# Replacements in an antibody Fv against a turtle M1 peptidase domain protein

The target is the peptidase M1 leukotriene A4 hydrolase/aminopeptidase C-terminal domain-containing protein from Chrysemys picta bellii.

Target sequence: MTLSNACVALSQRWIKGKESDLCSFGSADLKDLSSHQLIEFLTLLLLEAPLPVSYVNRMQEVYNFNAVNNSEIRFRWLRLCIQAKWEEAIPWALKMATEQGLTYYRASIAF

Starting Fv, numbered sequentially along each chain: VH: QVQLVQSGGGLVKPGGSLRLSCAASGFTLSDYGMSWIRQAPGKGLEWVSDILGSGDITEYADFVKGRLTISRDNVKNSMYLHMNSLRVEDTAVYYCARDGGGLDVWGQGTLVTVSA VL: EIVMTQSPGTLSLSPGETATLSCRASQMSEFSILAWYQQRRGQAPRLLIYGTSNRATDTPDRFRGSGSGTDFILTISRLEPEDFAVYYCQYVSRESVTFGQGTKLEIK

Backbone model:
Amino acid sequence: MTLSNACVALSQRWIKGKESDLCSFGSADLKDLSSHQLIEFLTLLLLEAPLPVSYVNRMQEVYNFNAVNNSEIRFRWLRLCIQAKWEEAIPWALKMATEQGLTYYRASIAF
Amino acid sequence: QVQLVQSGGGLVKPGGSLRLSCAASGFTLSDYGMSWIRQAPGKGLEWVSDILGSGDITEYADFVKGRLTISRDNVKNSMYLHMNSLRVEDTAVYYCARDGGGLDVWGQGTLVTVSA
Amino acid sequence: EIVMTQSPGTLSLSPGETATLSCRASQMSEFSILAWYQQRRGQAPRLLIYGTSNRATDTPDRFRGSGSGTDFILTISRLEPEDFAVYYCQYVSRESVTFGQGTKLEIK
Repeated sequence: MTLSNACVALSQRWIKGKESDLCSFGSADLKDLSSHQLIEFLTLLLLEAPLPVSYVNRMQEVYNFNAVNNSEIRFRWLRLCIQAKWEEAIPWALKMATEQGLTYYRASIAF
Repeated sequence: QVQLVQSGGGLVKPGGSLRLSCAASGFTLSDYGMSWIRQAPGKGLEWVSDILGSGDITEYADFVKGRLTISRDNVKNSMYLHMNSLRVEDTAVYYCARDGGGLDVWGQGTLVTVSA
Repeated sequence: EIVMTQSPGTLSLSPGETATLSCRASQMSEFSILAWYQQRRGQAPRLLIYGTSNRATDTPDRFRGSGSGTDFILTISRLEPEDFAVYYCQYVSRESVTFGQGTKLEIK
């Protein structure tokens, strides 16, 4: 299944990657991925132990999930950031609460 | 325009079941989280349950877990509260509400009376 | 488990006066956010303030929300007859979604 394979492969690159591999990521990684595939990608990352702050920082740099308005993508991205203890994500989650609702906000800050 | 129209409710004996319906118009239900809020006669507001736009994630207040189930049908642009094993203390007006940064759209309320 | 306490329970004022309504959380939460609702007799609640201090659509500018941490205030300046209603706060945190018990604002 093309959707599952592409999402799994990219998620594994992030999960298994060393800090020295971070430079290999770029915006092209997401080319041709649908919203459902991005949701699956983030879901797979959320099943693992929290990523280091340097990884979520790099992910924002190359994928720019902060610019995405789809609530299903946005809450999963923010949850990933908050689990990484990236404190800059806290004001971003509060902004989402006022724009997209308290239910999505709670999902982003959940344990 | 933007509104939530509720239906269902009524009088039921303890142990009985009901399904409350909440139909949205003027907006796409799947874009929003949705909530059920209840208000016993002469009392304050009490949060019951939330559901995300996709329907994948639900939350329930501790006092209603296992008896009430929230669901949504995004094709029909509607949300439901499935109520089972009802108790006298569940007697209240039940409101559905849209979550757009606070509960910014409310249904008109549906009375559920649980009485022997 | 977080309890929200609103004070006063009942507030008696005249049109033209300023109302100050308080909402206090029983404990601090890092990710807390607050909303205020108005409920006139026989009506569904109506959102007034969200995100602690943002006025909802159609909320008059005489309504102002403030606060942080455990203490939140709704201020209603230049009270109009239609402002005499019951007010509820809603506290949302990582741990809970909780309404306060309400403050009844009644005409003196």

All structures and outcomes here come from computation, and none has been measured.

## V to R at light position 97

With V to R at light position 97, predicted binding is greatly reduced. In CDR-L3, light V97 rests against target R106, whereas the arginine design cannot be placed reliably on the target. Repulsion between the arginines, or the extra bulk, is a plausible cause. The starting Fv remains the working design, and only replacements that improve on the working design are kept.

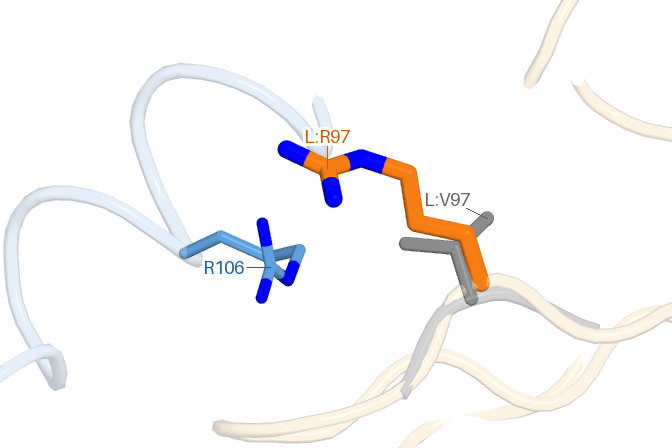
V to R at light position 97 beside target R106, with the old side chain gray, the new one orange and the target blue. These views use one predicted model apiece and draw its polar contacts as dashes; only those that persist from model to model count as bonds in the text.

## D to H at heavy position 99 and G to D at heavy position 102

Computed binding goes down sharply with D to H at heavy position 99 and G to D at heavy position 102. In CDR-H3, heavy D99 hydrogen-bonds to the backbone of target L102 and T103 and to the T103 side chain, while heavy G102 grazes target L102. The new design has no dependable bound structure, and neither replacement can be blamed separately.

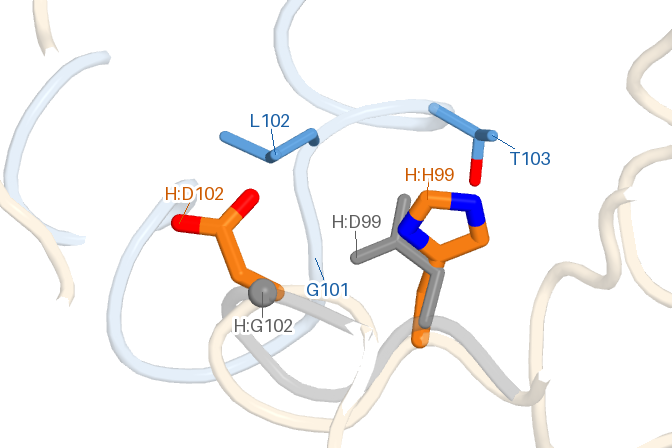
D to H at heavy position 99 and G to D at heavy position 102, overlaid on the working design's pose with target G101, L102 and T103.

## S to R at light position 93 and S to I at light position 96

Combining S to R at light position 93 with S to I at light position 96 makes predicted affinity much lower. Light position 93 loses its backbone hydrogen bond to target R106, and light position 96 stays peripheral. Target R106 switches its salt bridge from heavy E59 to heavy D50 and gains a bond to the light E95 backbone, apparently without making up the loss.

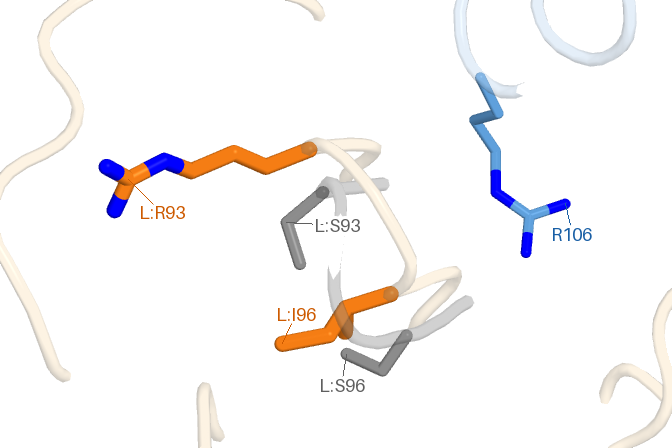
S to R at light position 93 and S to I at light position 96, with target R106.

## I to S at light position 33

I to S at light position 33 is predicted to diminish binding severely. This CDR-L1 isoleucine sits against target L102 and Y105, while serine only just reaches L102. A small polar side chain probably leaves this hydrophobic patch poorly covered.

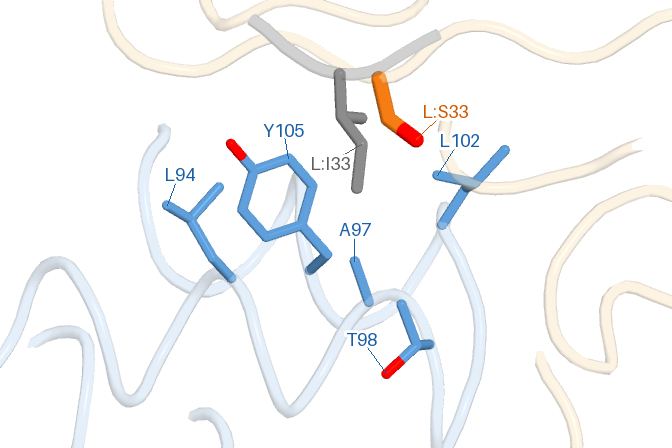
I to S at light position 33, with target residues including L102 and Y105.

## R to Y at light position 94

Predicted affinity decreases with R to Y at light position 94. Light R94, in CDR-L3, hydrogen-bonds through its backbone to target R106 and through its side chain to the target I109 backbone, and it lies against target I109 and F111. Tyrosine retains only the I109 packing, and the salt bridge from heavy E59 to target R106 also goes. The ring seems to supply some of arginine's surface but not its bonding geometry.

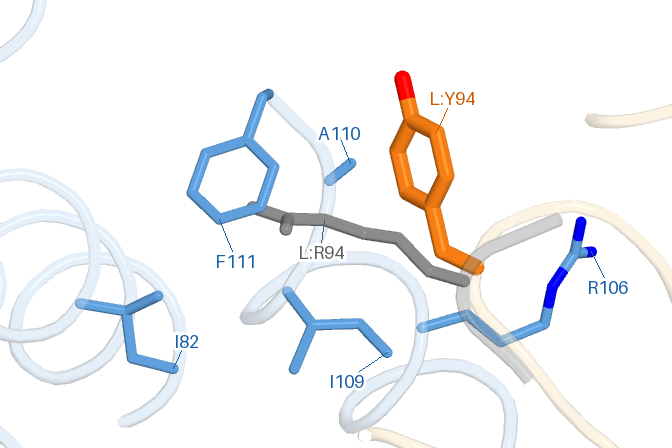
R to Y at light position 94, near target R106, I109 and F111.

## S to Q at light position 93 and R to K at light position 94

Predicted binding is reduced by S to Q at light position 93 together with R to K at light position 94. Both positions lose their hydrogen bonds to the target, although lysine still contacts target I109 and heavy D50 gains a salt bridge to target R106. Positive charge alone may be insufficient at light position 94, but the accompanying glutamine clouds that inference.

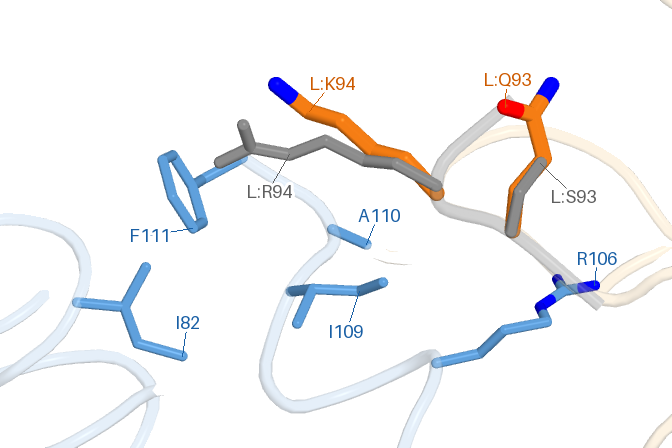
S to Q at light position 93 and R to K at light position 94, near target R106, I109 and F111.

## R to G at light position 94

After R to G at light position 94, computed binding goes down steeply. Glycine merely brushes target R106, I109 and A110, and heavy E59 loses its salt bridge. The drop is larger than with tyrosine, which suggests that covering target I109 matters, though added loop flexibility could also contribute.

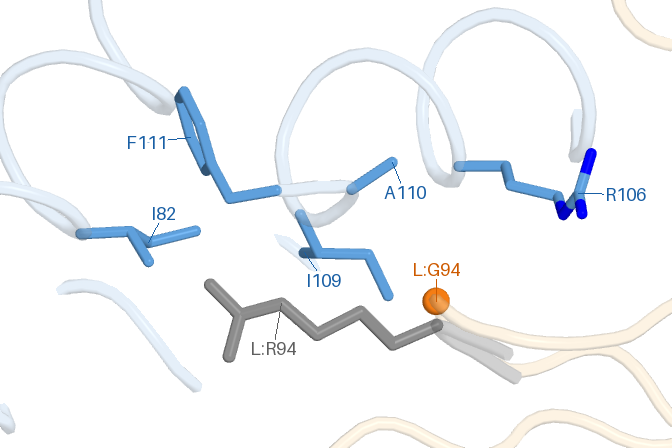
R to G at light position 94, near target R106, I109 and A110.

## F to K at light position 31

F to K at light position 31 gives far lower predicted affinity. Both residues contact target I90 and I109 from CDR-L1 and make a backbone hydrogen bond to target Y105, so the contacts do not explain the result. One possibility is the cost of putting a charge among hydrophobic side chains that suit an aromatic ring.

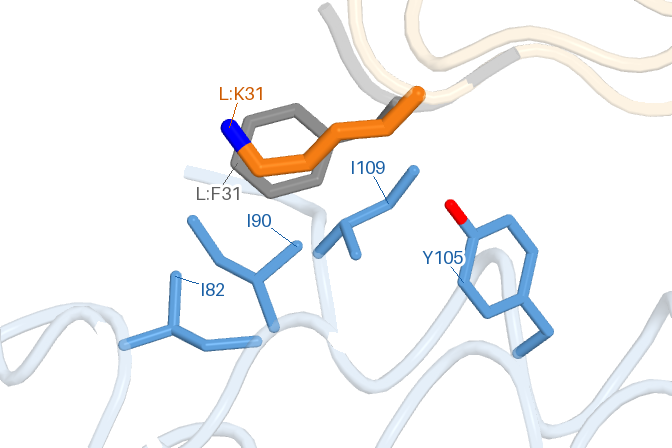
F to K at light position 31, with target I82, I90, Y105 and I109.

## D to T at heavy position 99

Predicted binding is strongly reduced by D to T at heavy position 99. Threonine still hydrogen-bonds to target T103 but loses the bonds to the backbone of target L102 and T103, while heavy G100 gains a backbone bond to L102. These target residues begin a helix, where exposed backbone NH groups often favor a carboxylate. That may be why aspartate fits so well.

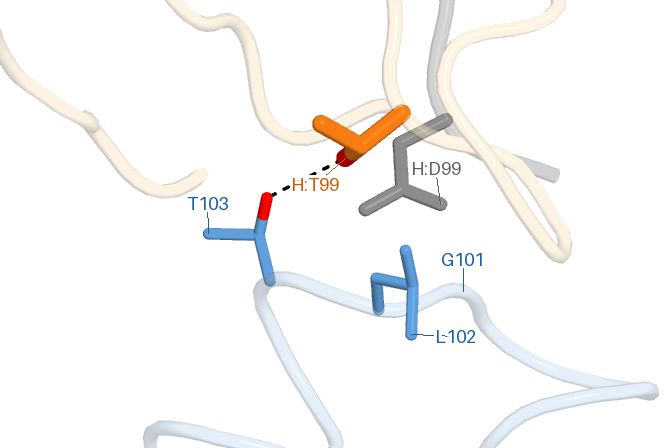
D to T at heavy position 99, with target G101, L102 and T103.

## G to H at heavy position 53

With G to H at heavy position 53, predicted affinity decreases substantially. This CDR-H2 position exchanges a backbone hydrogen bond to target Y104 for packing against it. Heavy S54 also loses its hydrogen bonds to target E72, and heavy D50 loses its packing with target T103. The added bulk appears to disturb how the whole loop sits.

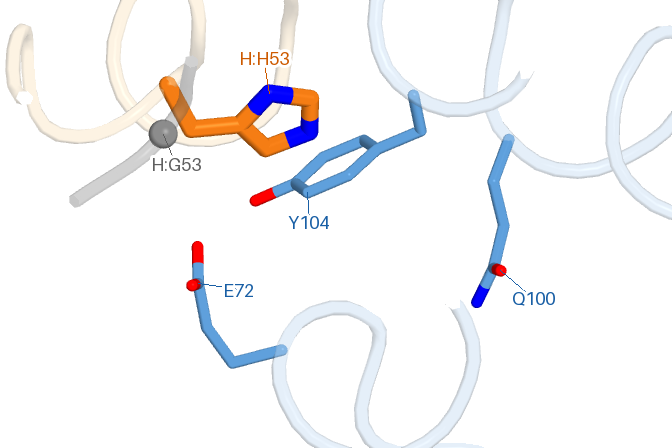
G to H at heavy position 53, with target E72, Q100 and Y104.

## Y to D at heavy position 32 and S to P at light position 93

Y to D at heavy position 32 plus S to P at light position 93 is predicted to diminish binding. Heavy position 32, in CDR-H1, hardly reaches target Y104 with either residue. Target R106 loses its bond to the light position 93 backbone and its salt bridge with heavy E59, while light E30 gains contact with target I90. Proline may distort CDR-L3, but its effect is not isolated.

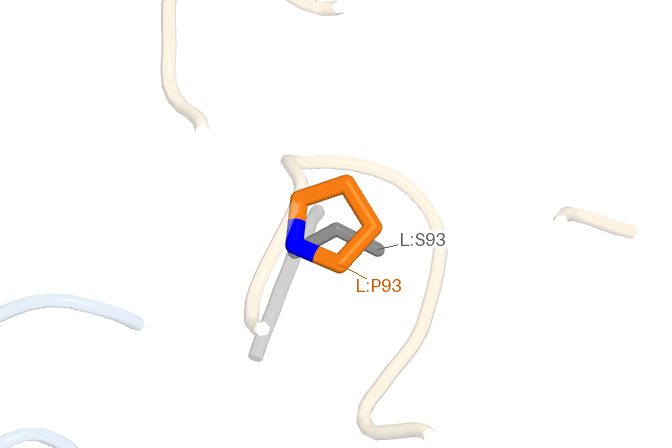
S to P at light position 93, with no target residue close enough to draw.

## G to D at heavy position 101

Computed binding goes down a long way with G to D at heavy position 101. This CDR-H3 glycine skims target A97, T98, G101 and L102, and the aspartate design yields no trustworthy complex. A negative charge may be unwelcome beside the helix end around target T98, though there are no new contacts to check this against.

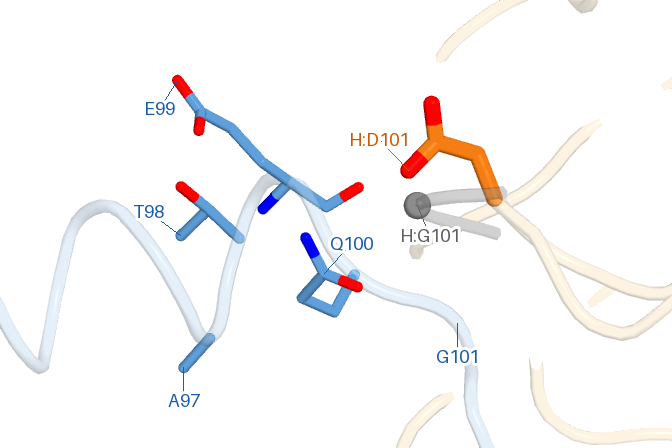
G to D at heavy position 101, with target A97 through G101.

## S to R at light position 93

On its own, S to R at light position 93 leaves predicted affinity lower. The backbone bond to target R106 survives, but R106 again trades heavy E59 for heavy D50. Extra positive charge near that target arginine may be unfavorable. The loss is milder than in the earlier pair, suggesting that light I96 added to the damage there.

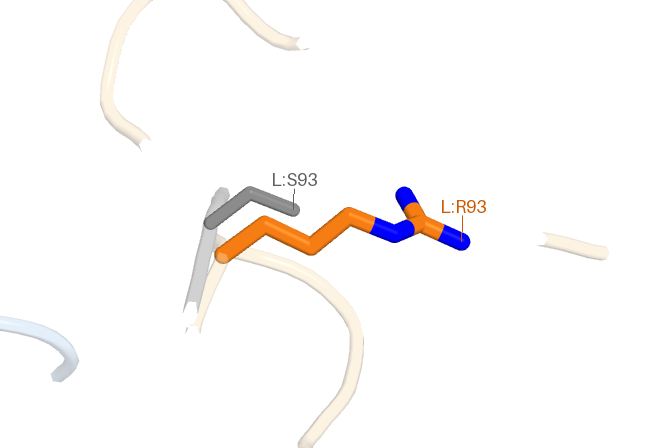
S to R at light position 93, with no target residue near enough to show.

## G to Y at heavy position 33

G to Y at heavy position 33 is predicted to diminish binding greatly. The CDR-H1 glycine lies just within reach of target T103 and Y104, and with tyrosine the placement of the Fv becomes uncertain. There is probably no room for a ring.

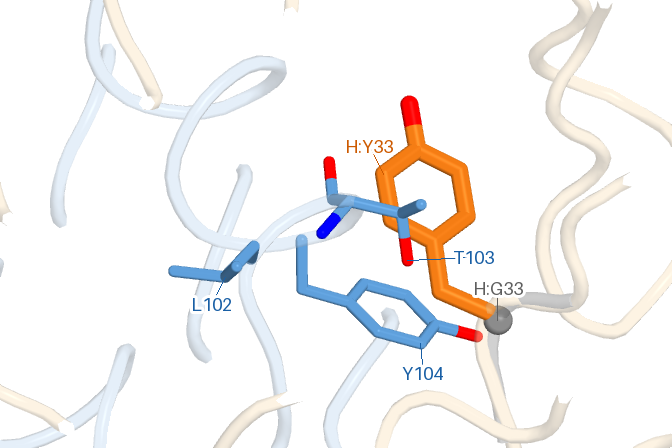
G to Y at heavy position 33, overlaid on the working design's pose with target L102, T103 and Y104.

## G to A at heavy position 102

Predicted binding is essentially unchanged by G to A at heavy position 102. Both residues make only glancing contact with target L102, and heavy E59 adds packing against target R106. A methyl group seems tolerated without clear benefit, so the working design keeps glycine.

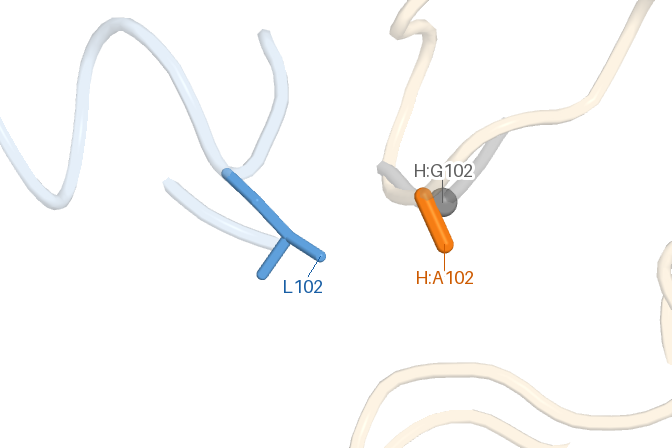
G to A at heavy position 102, with target L102.

## G to P at heavy position 100 and G to K at heavy position 101

Predicted binding is improved by G to P at heavy position 100 with G to K at heavy position 101. Where the glycines made only marginal contact, heavy P100 forms backbone-to-backbone hydrogen bonds with target Q100 and G101, and heavy K101 lies against target T98.

Proline may hold CDR-H3 in a useful shape, and lysine may suit the helix end better than aspartate does, but their contributions cannot be separated. Both enter the working design.

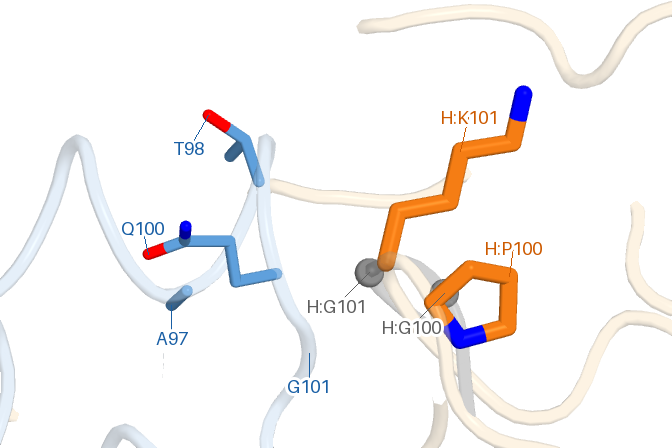
G to P at heavy position 100 and G to K at heavy position 101, with target A97, T98, Q100 and G101.

## S to D at light position 93

Computed binding goes up when S to D at light position 93 is added. Aspartate only grazes target R106 and I109, without serine's backbone bond, while light E30 gains packing against target I90. These contacts do not readily explain the gain. Longer-range attraction to target R106 is plausible and fits the opposite result with arginine. Light D93 joins the working design.

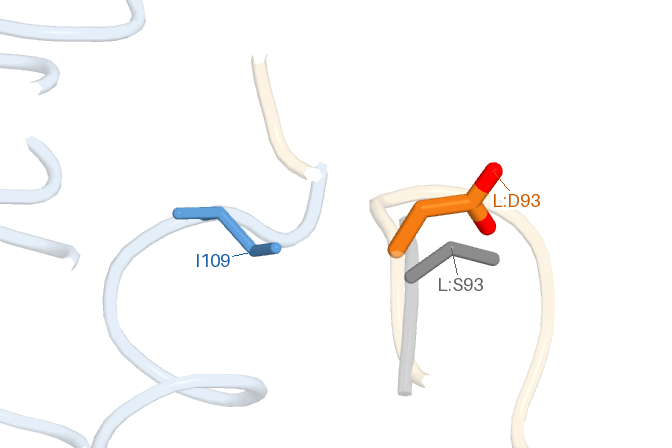
S to D at light position 93, with target I109.

## I to R at heavy position 57

Predicted affinity increases with I to R at heavy position 57. In CDR-H2, isoleucine rests on target F75, whereas arginine contacts target A107 and approaches the like-charged target R79. Neighboring heavy D56 gains a salt bridge to target R76, while also coming near the acidic target E72. The new bridge and packing may outweigh the repulsions. Heavy R57 is kept.

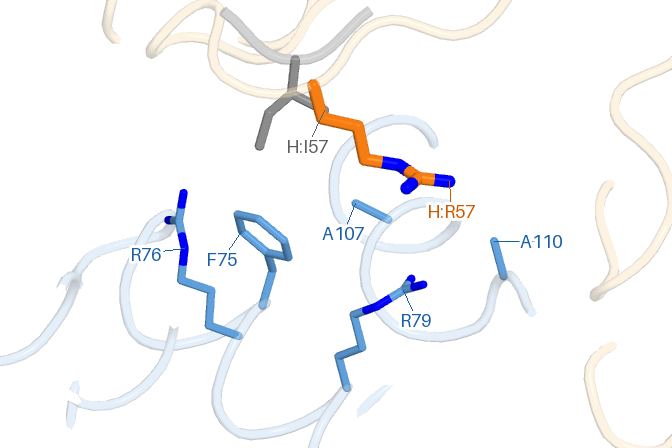
I to R at heavy position 57, near target F75, R76, R79 and A107.

## The resulting design and what the target favors

The best design carries heavy R57, P100 and K101 and light D93. Its predicted affinity is much higher than that of the starting Fv, and its interface is modelled with confidence. In this complex, light D93 does make the backbone hydrogen bond to target R106.

Final sequences: VH: QVQLVQSGGGLVKPGGSLRLSCAASGFTLSDYGMSWIRQAPGKGLEWVSDILGSGDRTEYADFVKGRLTISRDNVKNSMYLHMNSLRVEDTAVYYCARDPKGLDVWGQGTLVTVSA VL: EIVMTQSPGTLSLSPGETATLSCRASQMSEFSILAWYQQRRGQAPRLLIYGTSNRATDTPDRFRGSGSGTDFILTISRLEPEDFAVYYCQYVDRESVTFGQGTKLEIK

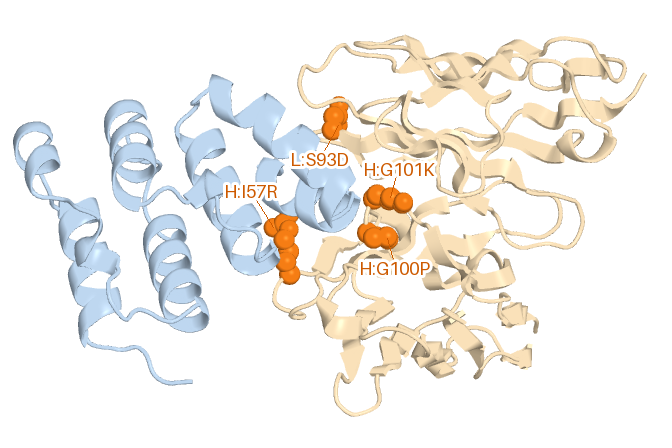
The whole final complex, with the target pale blue, the binder pale orange and the replaced side chains as orange spheres.

On the heavy chain, the predictions favor aspartate at position 99 to bond with the backbone of target L102 and T103, followed by the P100 and K101 pair. They favor glycine over bulky rings at heavy positions 33 and 53, near target Y104, and accept glycine or alanine at heavy position 102. Arginine is preferred to isoleucine at heavy position 57, possibly through its effect on heavy D56.

On the light chain, they favor hydrophobic F31 and I33 against the target surface around I90, Y105 and I109, and R94 for both packing and hydrogen bonding. Target R106 appears best served by a compact nonpolar light V97, with acidic heavy E59 and light D93 nearby.

The predictions argue against positive charge at light positions 31, 93 and 97, against shrinking light I33 or R94, and against threonine at heavy position 99 or aspartate at heavy position 101.